Mutating a minibinder against an Adhaeribacter phosphohistidine phosphatase

The target is a phosphohistidine phosphatase from Adhaeribacter, or possibly one domain of it, and the binder is a helical protein of 78 residues.

Target sequence: MRYHLFICRHAKAENPTFHQADYDRDLTEQGRLEASQAGEWLQQSGHKPDLIVCSSARRTLSTASIIANKINYYQRDILSIRELYDSTKTKLLHYLTKIDKNHSNVLLVGHNPGVSMLIATLCNTNRGNVPTGSVHHLWFEMEEWNQLEYTKTSGYETNIVAS

Starting binder: MKNYSIEDLKEIIEEPEDLDELMLKIFRMFQDLSEEFQDLLFNLLLEIYFKNLSKPEIEKAFEEFFKENPEVYEEIFQ

Backbone model:
């Protein structure tokens, strides 16, 4: 069966300041445009996510919310997971392997370095740095998500324009 | 004000953590950098991770990175 994984690094956020917790940093206006464009790209792909999961940080939740709105995904159905904030590639992968097999189109919105390392691991190749707001579409021929670690990625595409 | 030294980075590299945890700890040291400088760091971290560099190789990679990107070194350590 074909399973689709969309990995998104949150869109451009405010630079760090001494007066604001990192968890609470939110998107810039440019970041909101990036997230909207990511949502449009997903909508045009024909593979609408049936599960959206994100880190609970403000910037990842805001990114997921904007994408959800663009693709007509119900806001309250977004899974905002604290444990995905400040998480390693291993934790992200572990979470993905536990997703119910009835979800065949999953969007994960997270943070670097974890999302970049996850993409490189799943693709078995260095895809380079994952920019803010970029969406990386991987697909797999497998029976359920718990096979993800042992299934070679069948294909890859991204909304990043190569120069 | 900066709270880190190059010795702090070397100490983190020598910790017995697996590579996945090590990369996250290094990222936390640099989390106050501008997004532009963080992106340069992420490229290095990806190369370290994908090539599964040894600890001496990681130290050398950071030395070369700072030589090529002195503005990042100054932002973190000065």
């Amino acid at each position: 069966m074909r399973y689709h994984l969309f990995i998104c690094r949150h869109a451009k956020a405010e630079n760090p300041t001494f007066h604001q917790a990192d968890y609470d940093r939110d998107l810039t206006e440019q970041g909101r445009l990036e997230a909207s464009q990511a949502g449009e790209w997903l909508q045009q792909s024909g593979h609408k996510p049936d599960l959206i999961v994100c880190s609970s940080a403000r910037r990842t939740l805001s990114t997921a919310s904007i994408i959800a709105n663009k693709i007509n995904y119900y806001q309250r159905d977004i899974l905002s997971i604290r444990e995905l904030y400040d998480s390693t590639k291993t934790k992200l992968l572990h979470y993905l392997t536990k997703i119910d097999k009835n979800h065949s189109n999953v969007l994960l919105v997270g943070h670097n370095p974890g999302v970049s390392m996850l993409i490189a691991t799943l693709c078995n190749t260095n895809r380079g740095n994952v920019p803010t707001g970029s969406v990386h579409h991987l697909w797999f021929e497998m029976e359920e998500w718990n096979q993800l670690e042992y299934t070679k990625t069948s294909g890859y595409e991204t909304n990043i324009v190569a120069s | 004000m900066k709270n880190y030294s190059i010795e702090d980075l070397k100490e983190i590299i020598e910790e017995p953590e697996d590579l996945d945890e090590l990369m996250l700890k290094i990222f936390r040291m640099f989390q106050d950098l501008s997004e532009e400088f963080q992106d340069l760091l992420f490229n290095l971290l990806l190369e370290i991770y994908f090539k599964n560099l040894s600890k001496p190789e990681i130290e050398k990679a950071f030395e070369e990175f700072f030589k090529e990107n002195p503005e990042v070194y100054e932002e973190i350590f000065q």

The site includes a polar stretch of the target from Y85 to K91 and a more hydrophobic patch around P113 and M117, along with P16, F18 and the charged R9, D22 and R25. The binder starts with helices 2 and 3 against the target. All structures and effects described here come from computational prediction of the complex, not from measurement. Each trial mutates the parent sequence, meaning the best design so far, and is compared with it.

1. N3L leaves computed binding about the same. Neither asparagine nor leucine at this binder loop position keeps a steady contact with the target, and the mutation is not retained.

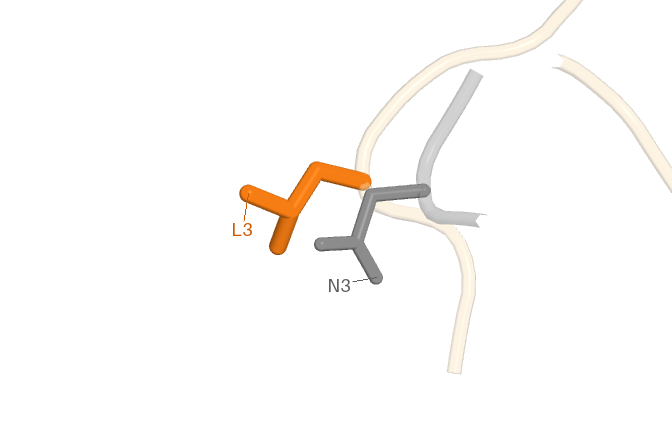
N3L, with the old side chain gray and the new one orange; target residues, blue in other close-ups, are too distant to be drawn. Dashes in these pictures mark polar contacts in a single prediction; only those that persist from model to model count as bonds in the text.

2. D20E/L24V is predicted to improve binding and becomes the parent sequence. In helix 2, E20 keeps the aspartate's hydrogen bonds to target T90 and the K89 and T90 backbone, loses the one to T88, and gains a salt bridge with K89, plausibly through its longer reach. The smaller V24 still meets target D86 and T88 and adds P113. The binder shifts, pairing its E21 with target K91 and separating its D39 from target R9. Neither mutation can be credited alone.

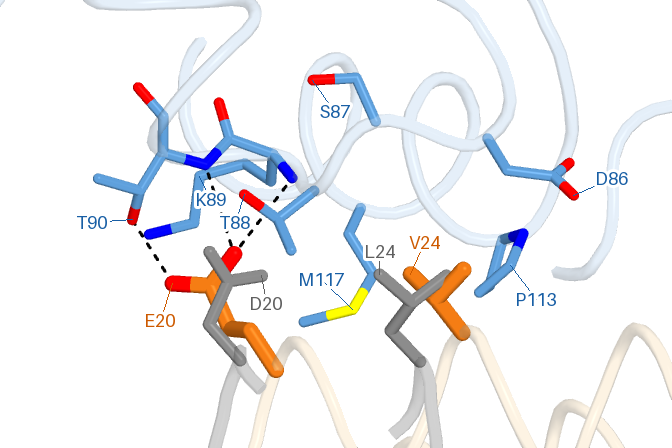
D20E/L24V beside target D86 to T90, P113 and M117.

3. R28T ranks level with the parent sequence, which stays. The arginine in helix 2 lies against target D22 and forms a salt bridge with D86, whereas threonine makes no lasting contact. The bridge may contribute little here, as often happens when charges can interact with water instead.

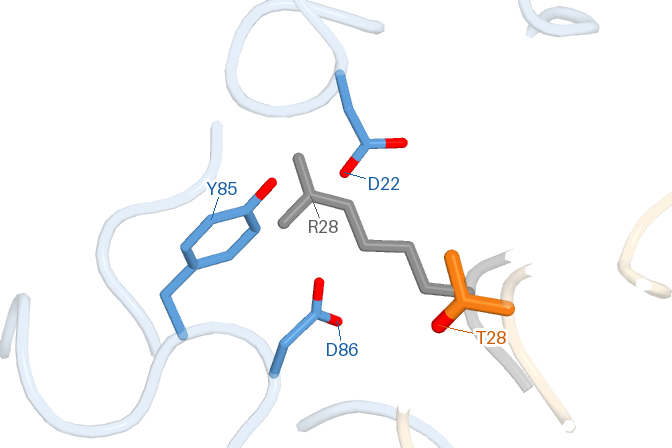
R28T with target D22, Y85 and D86.

4. With N3L/F42Y, computed binding goes up, and both mutations carry forward. Unlike N3, the binder's L3 rests on target P16 and F18, a good hydrophobic match. In helix 3, Y42 covers the same target residues as phenylalanine: P113, S116, M117, G128 and N129. Although N3L was neutral in trial 1, the pose has since moved, so either mutation or both could be responsible.

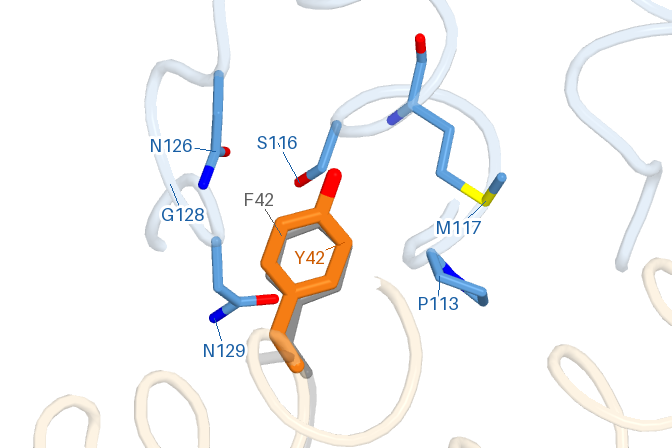
F42Y among target P113, S116, M117, G128 and N129.

5. E20Q/F27A comes out behind in the prediction and is dropped. Glutamine preserves the hydrogen bonds of binder E20 but lacks the charge for a salt bridge with target K89. Further along helix 2, the F27 ring spans target N112, P113 and N129, while alanine reaches only P113. The pose also shifts, and the lost charge and lost packing are both plausible causes.

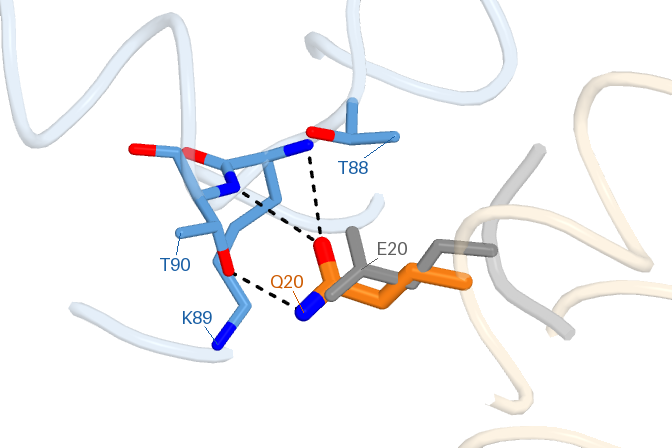
E20Q next to target T88, K89 and T90.

6. L3I/R28Y is far less likely to bind, by the model, and is discarded. In the parent sequence, L3 sits on target P16 and F18, and R28 pairs with target D86. The variant cannot be placed reliably on the target, so there are no new contacts to explain the decline.

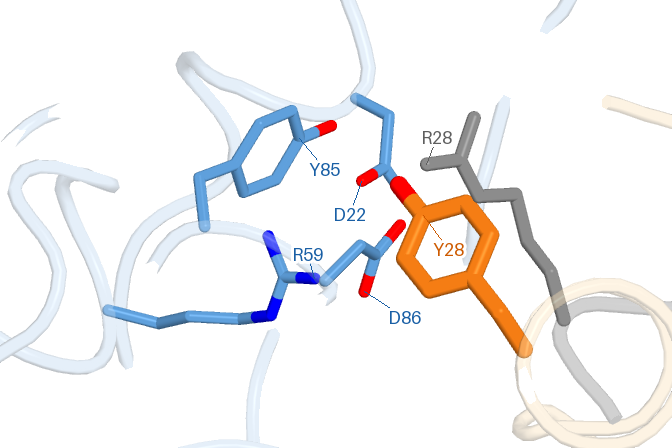
R28Y, overlaid on the parent sequence's pose, with target D22, R59, Y85 and D86.

7. Q38W is predicted to impair binding and is not kept. The glutamine in helix 3 hydrogen-bonds to target R9, but tryptophan only grazes N129. Binder Y42 also loses contact with target P113 and M117, suggesting that the bulky ring both removes a polar partner and disturbs nearby packing.

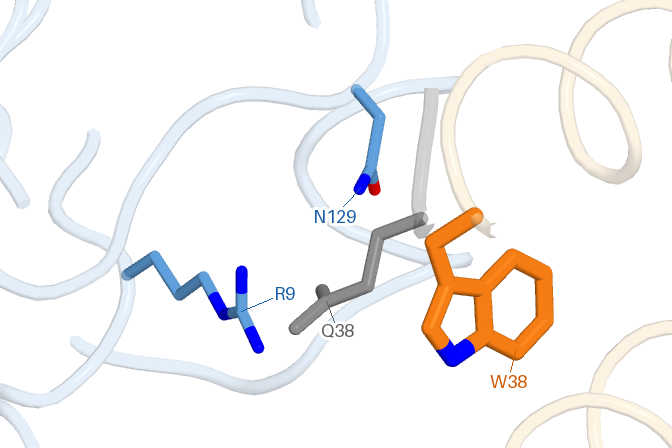
Q38W with target R9 and N129.

8. Q31I/L46M makes no clear difference to computed binding, so the parent sequence stands. In the loop after helix 2, Q31 hydrogen-bonds to target D22 and R25, while isoleucine merely brushes R9, P16 and R25. Position 46 in helix 3 trades target N126 for M117, and binder L3 loses target F18. These changes may each be minor, or may cancel.

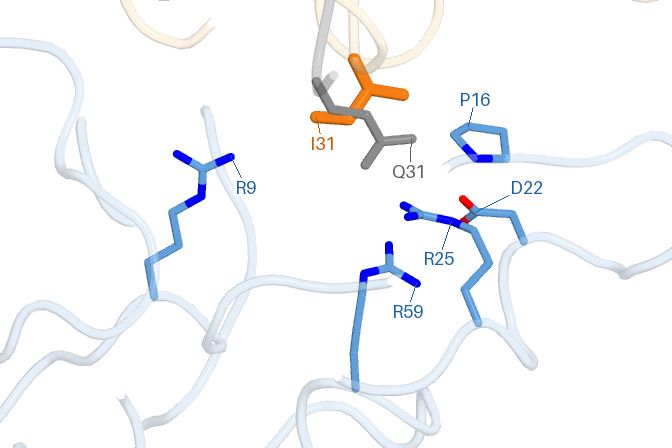
Q31I amid target R9, P16, D22, R25 and R59.

9. L3V/V24T ranks far lower and is rejected. The shorter V3 does not maintain leucine's contacts with target P16 and F18. T24 resembles valine in shape but is polar, and its packing against target D86, T88 and P113 dwindles to a light touch on T88. Binder E21 also loses target T88 and K91. Reduced nonpolar contact at either mutated position could underlie the fall.

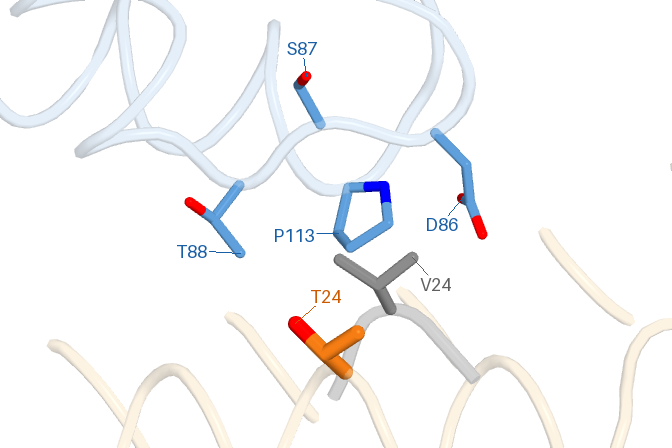
V24T near target D86, S87, T88 and P113.

10. Computed binding goes down with M1F, so methionine stays. At the binder's N-terminus, phenylalanine packs against target F18, which methionine only skimmed, but binder L3 loses its own contact with F18. The two side chains may compete for that ring, with leucine the more useful partner.

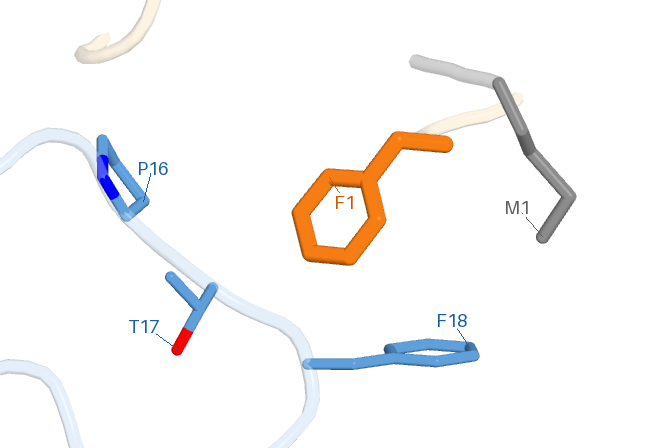
M1F alongside target P16, T17 and F18.

11. E21A/Y49N comes out far behind in the prediction and is set aside. Alanine in helix 2 gives up the salt bridge to target K91 and scarcely reaches T88. In helix 3, N49 still meets target M117, though it offers less nonpolar surface than tyrosine. The pose shifts, taking binder L3 off target F18 and binder V24 off target P113. The mutations' separate effects are unknown.

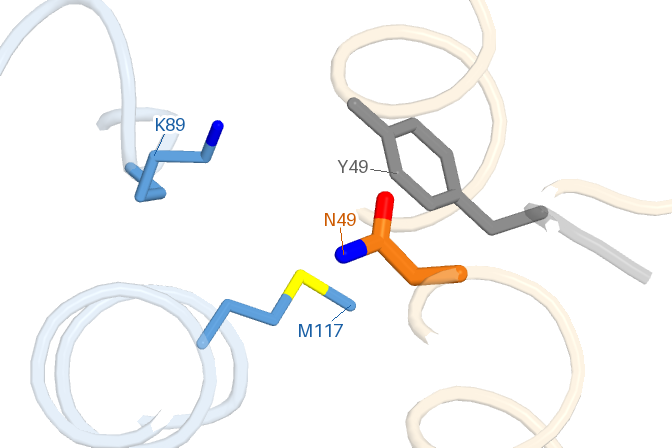
Y49N with target K89 and M117.

12. F65L is more likely to bind, by the model, and joins the parent sequence. Neither residue at this helix 4 position has a steady target contact, so the contacts do not explain the gain. An adjustment in the binder's own packing is one possibility.

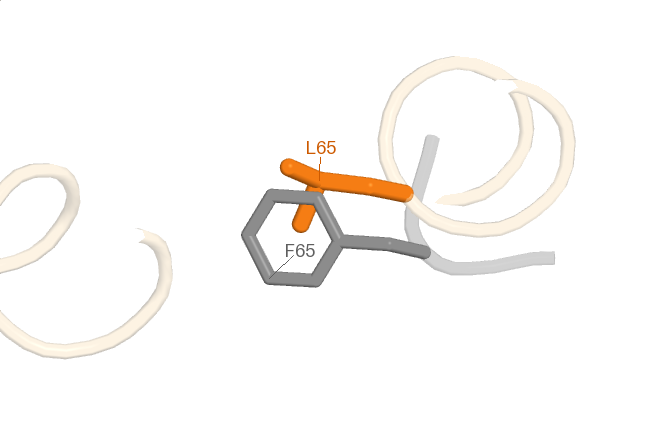
F65L, with no target residue near enough to be drawn.

13. E20Y/Q38P sends computed binding sharply down and is not retained. Y20 hydrogen-bonds to the target's S87 backbone but forfeits glutamate's bonds to K89 and T90. P38 loses the hydrogen bond to target R9 and, lacking a backbone NH, may distort helix 3. Binder L45 gains target P113 and M117, while binder Y42 loses the former and binder M23 the latter.

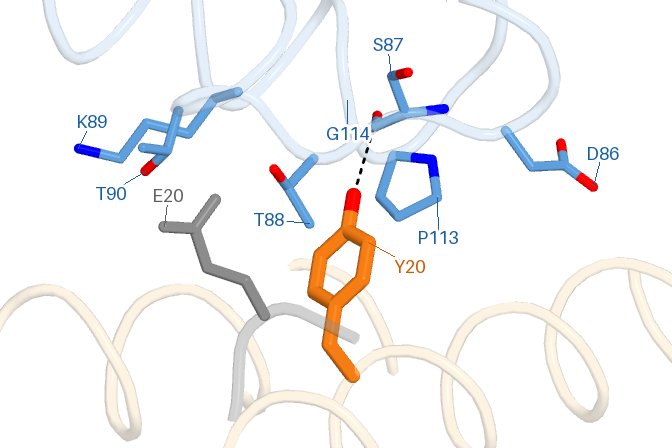
E20Y beside target D86 to T90, P113 and G114.

14. E20Q/F27T is predicted to impair binding severely, leaving the parent sequence in place. As in trial 5, binder position 20 loses its salt bridge to target K89, and position 27 retains only target P113. The binder moves, and its L3 leaves target P16 and F18. Both trials remove the charge and the ring together, so neither shows which matters more.

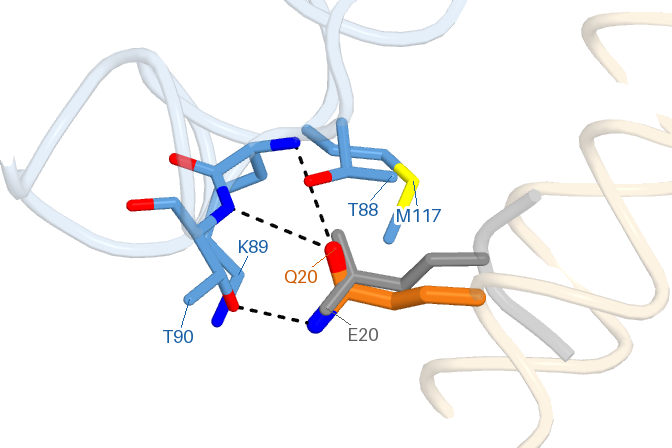
E20Q with target T88, K89, T90 and M117.

15. E21R/M23F ranks much lower and is dropped. Arginine loses glutamate's contacts with target T88 and K91, and may be repelled by the lysine. Also in helix 2, flexible M23 lies against target M117, whereas the more rigid phenylalanine only grazes P113. Binder L3 loses target P16 and F18, and binder D32 loses its salt bridge with target R25. Either mutation could drive this disruption.

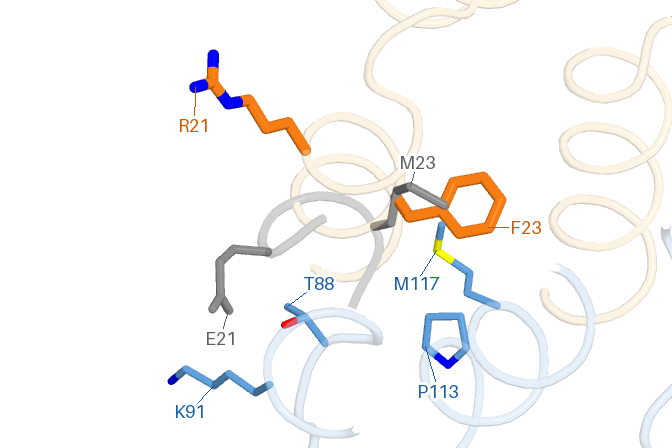
E21R/M23F with target T88, K91, P113 and M117.

The best design overall comes from trial 12 and carries N3L/D20E/L24V/F42Y/F65L. Its predicted binding is far better than that of the start, and its interface is modelled with confidence.

Final binder: MKLYSIEDLKEIIEEPEDLEELMVKIFRMFQDLSEEFQDLLYNLLLEIYFKNLSKPEIEKAFEELFKENPEVYEEIFQ

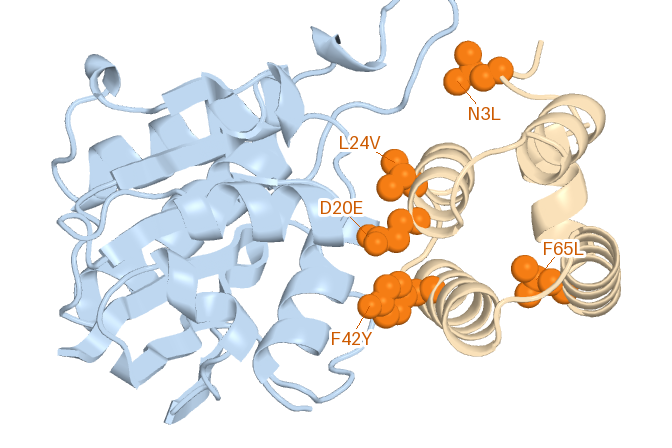
The whole final complex, with the target pale blue, the binder pale orange and side chains that differ from the start as orange spheres.

Against this target, the predictions favor glutamates at binder positions 20 and 21, facing target K89 and K91, with E20 also hydrogen-bonding to the K89 and T90 backbone. They favor covering the target's P113 and M117 patch with flexible M23, compact V24 and aromatic F27, Y42 and Y49. In the final model, Y42 also hydrogen-bonds to the target's S116 and M117 backbone, and Y49 to K89. Leucine at binder position 3 suits target P16 and F18, glutamine at 38 suits target R9, and leucine is preferred to phenylalanine at 65, away from the interface. The polar contacts of binder R28 and Q31 appear more dispensable.

The predictions disfavor phenylalanine at binder position 1 and tryptophan at 38. On the less certain evidence of paired mutations, they also argue against removing the negative charge at 20 or 21, shrinking F27, or placing a beta-branched residue at 3, a ring at 23 or 28, a polar residue at 24 or proline at 38.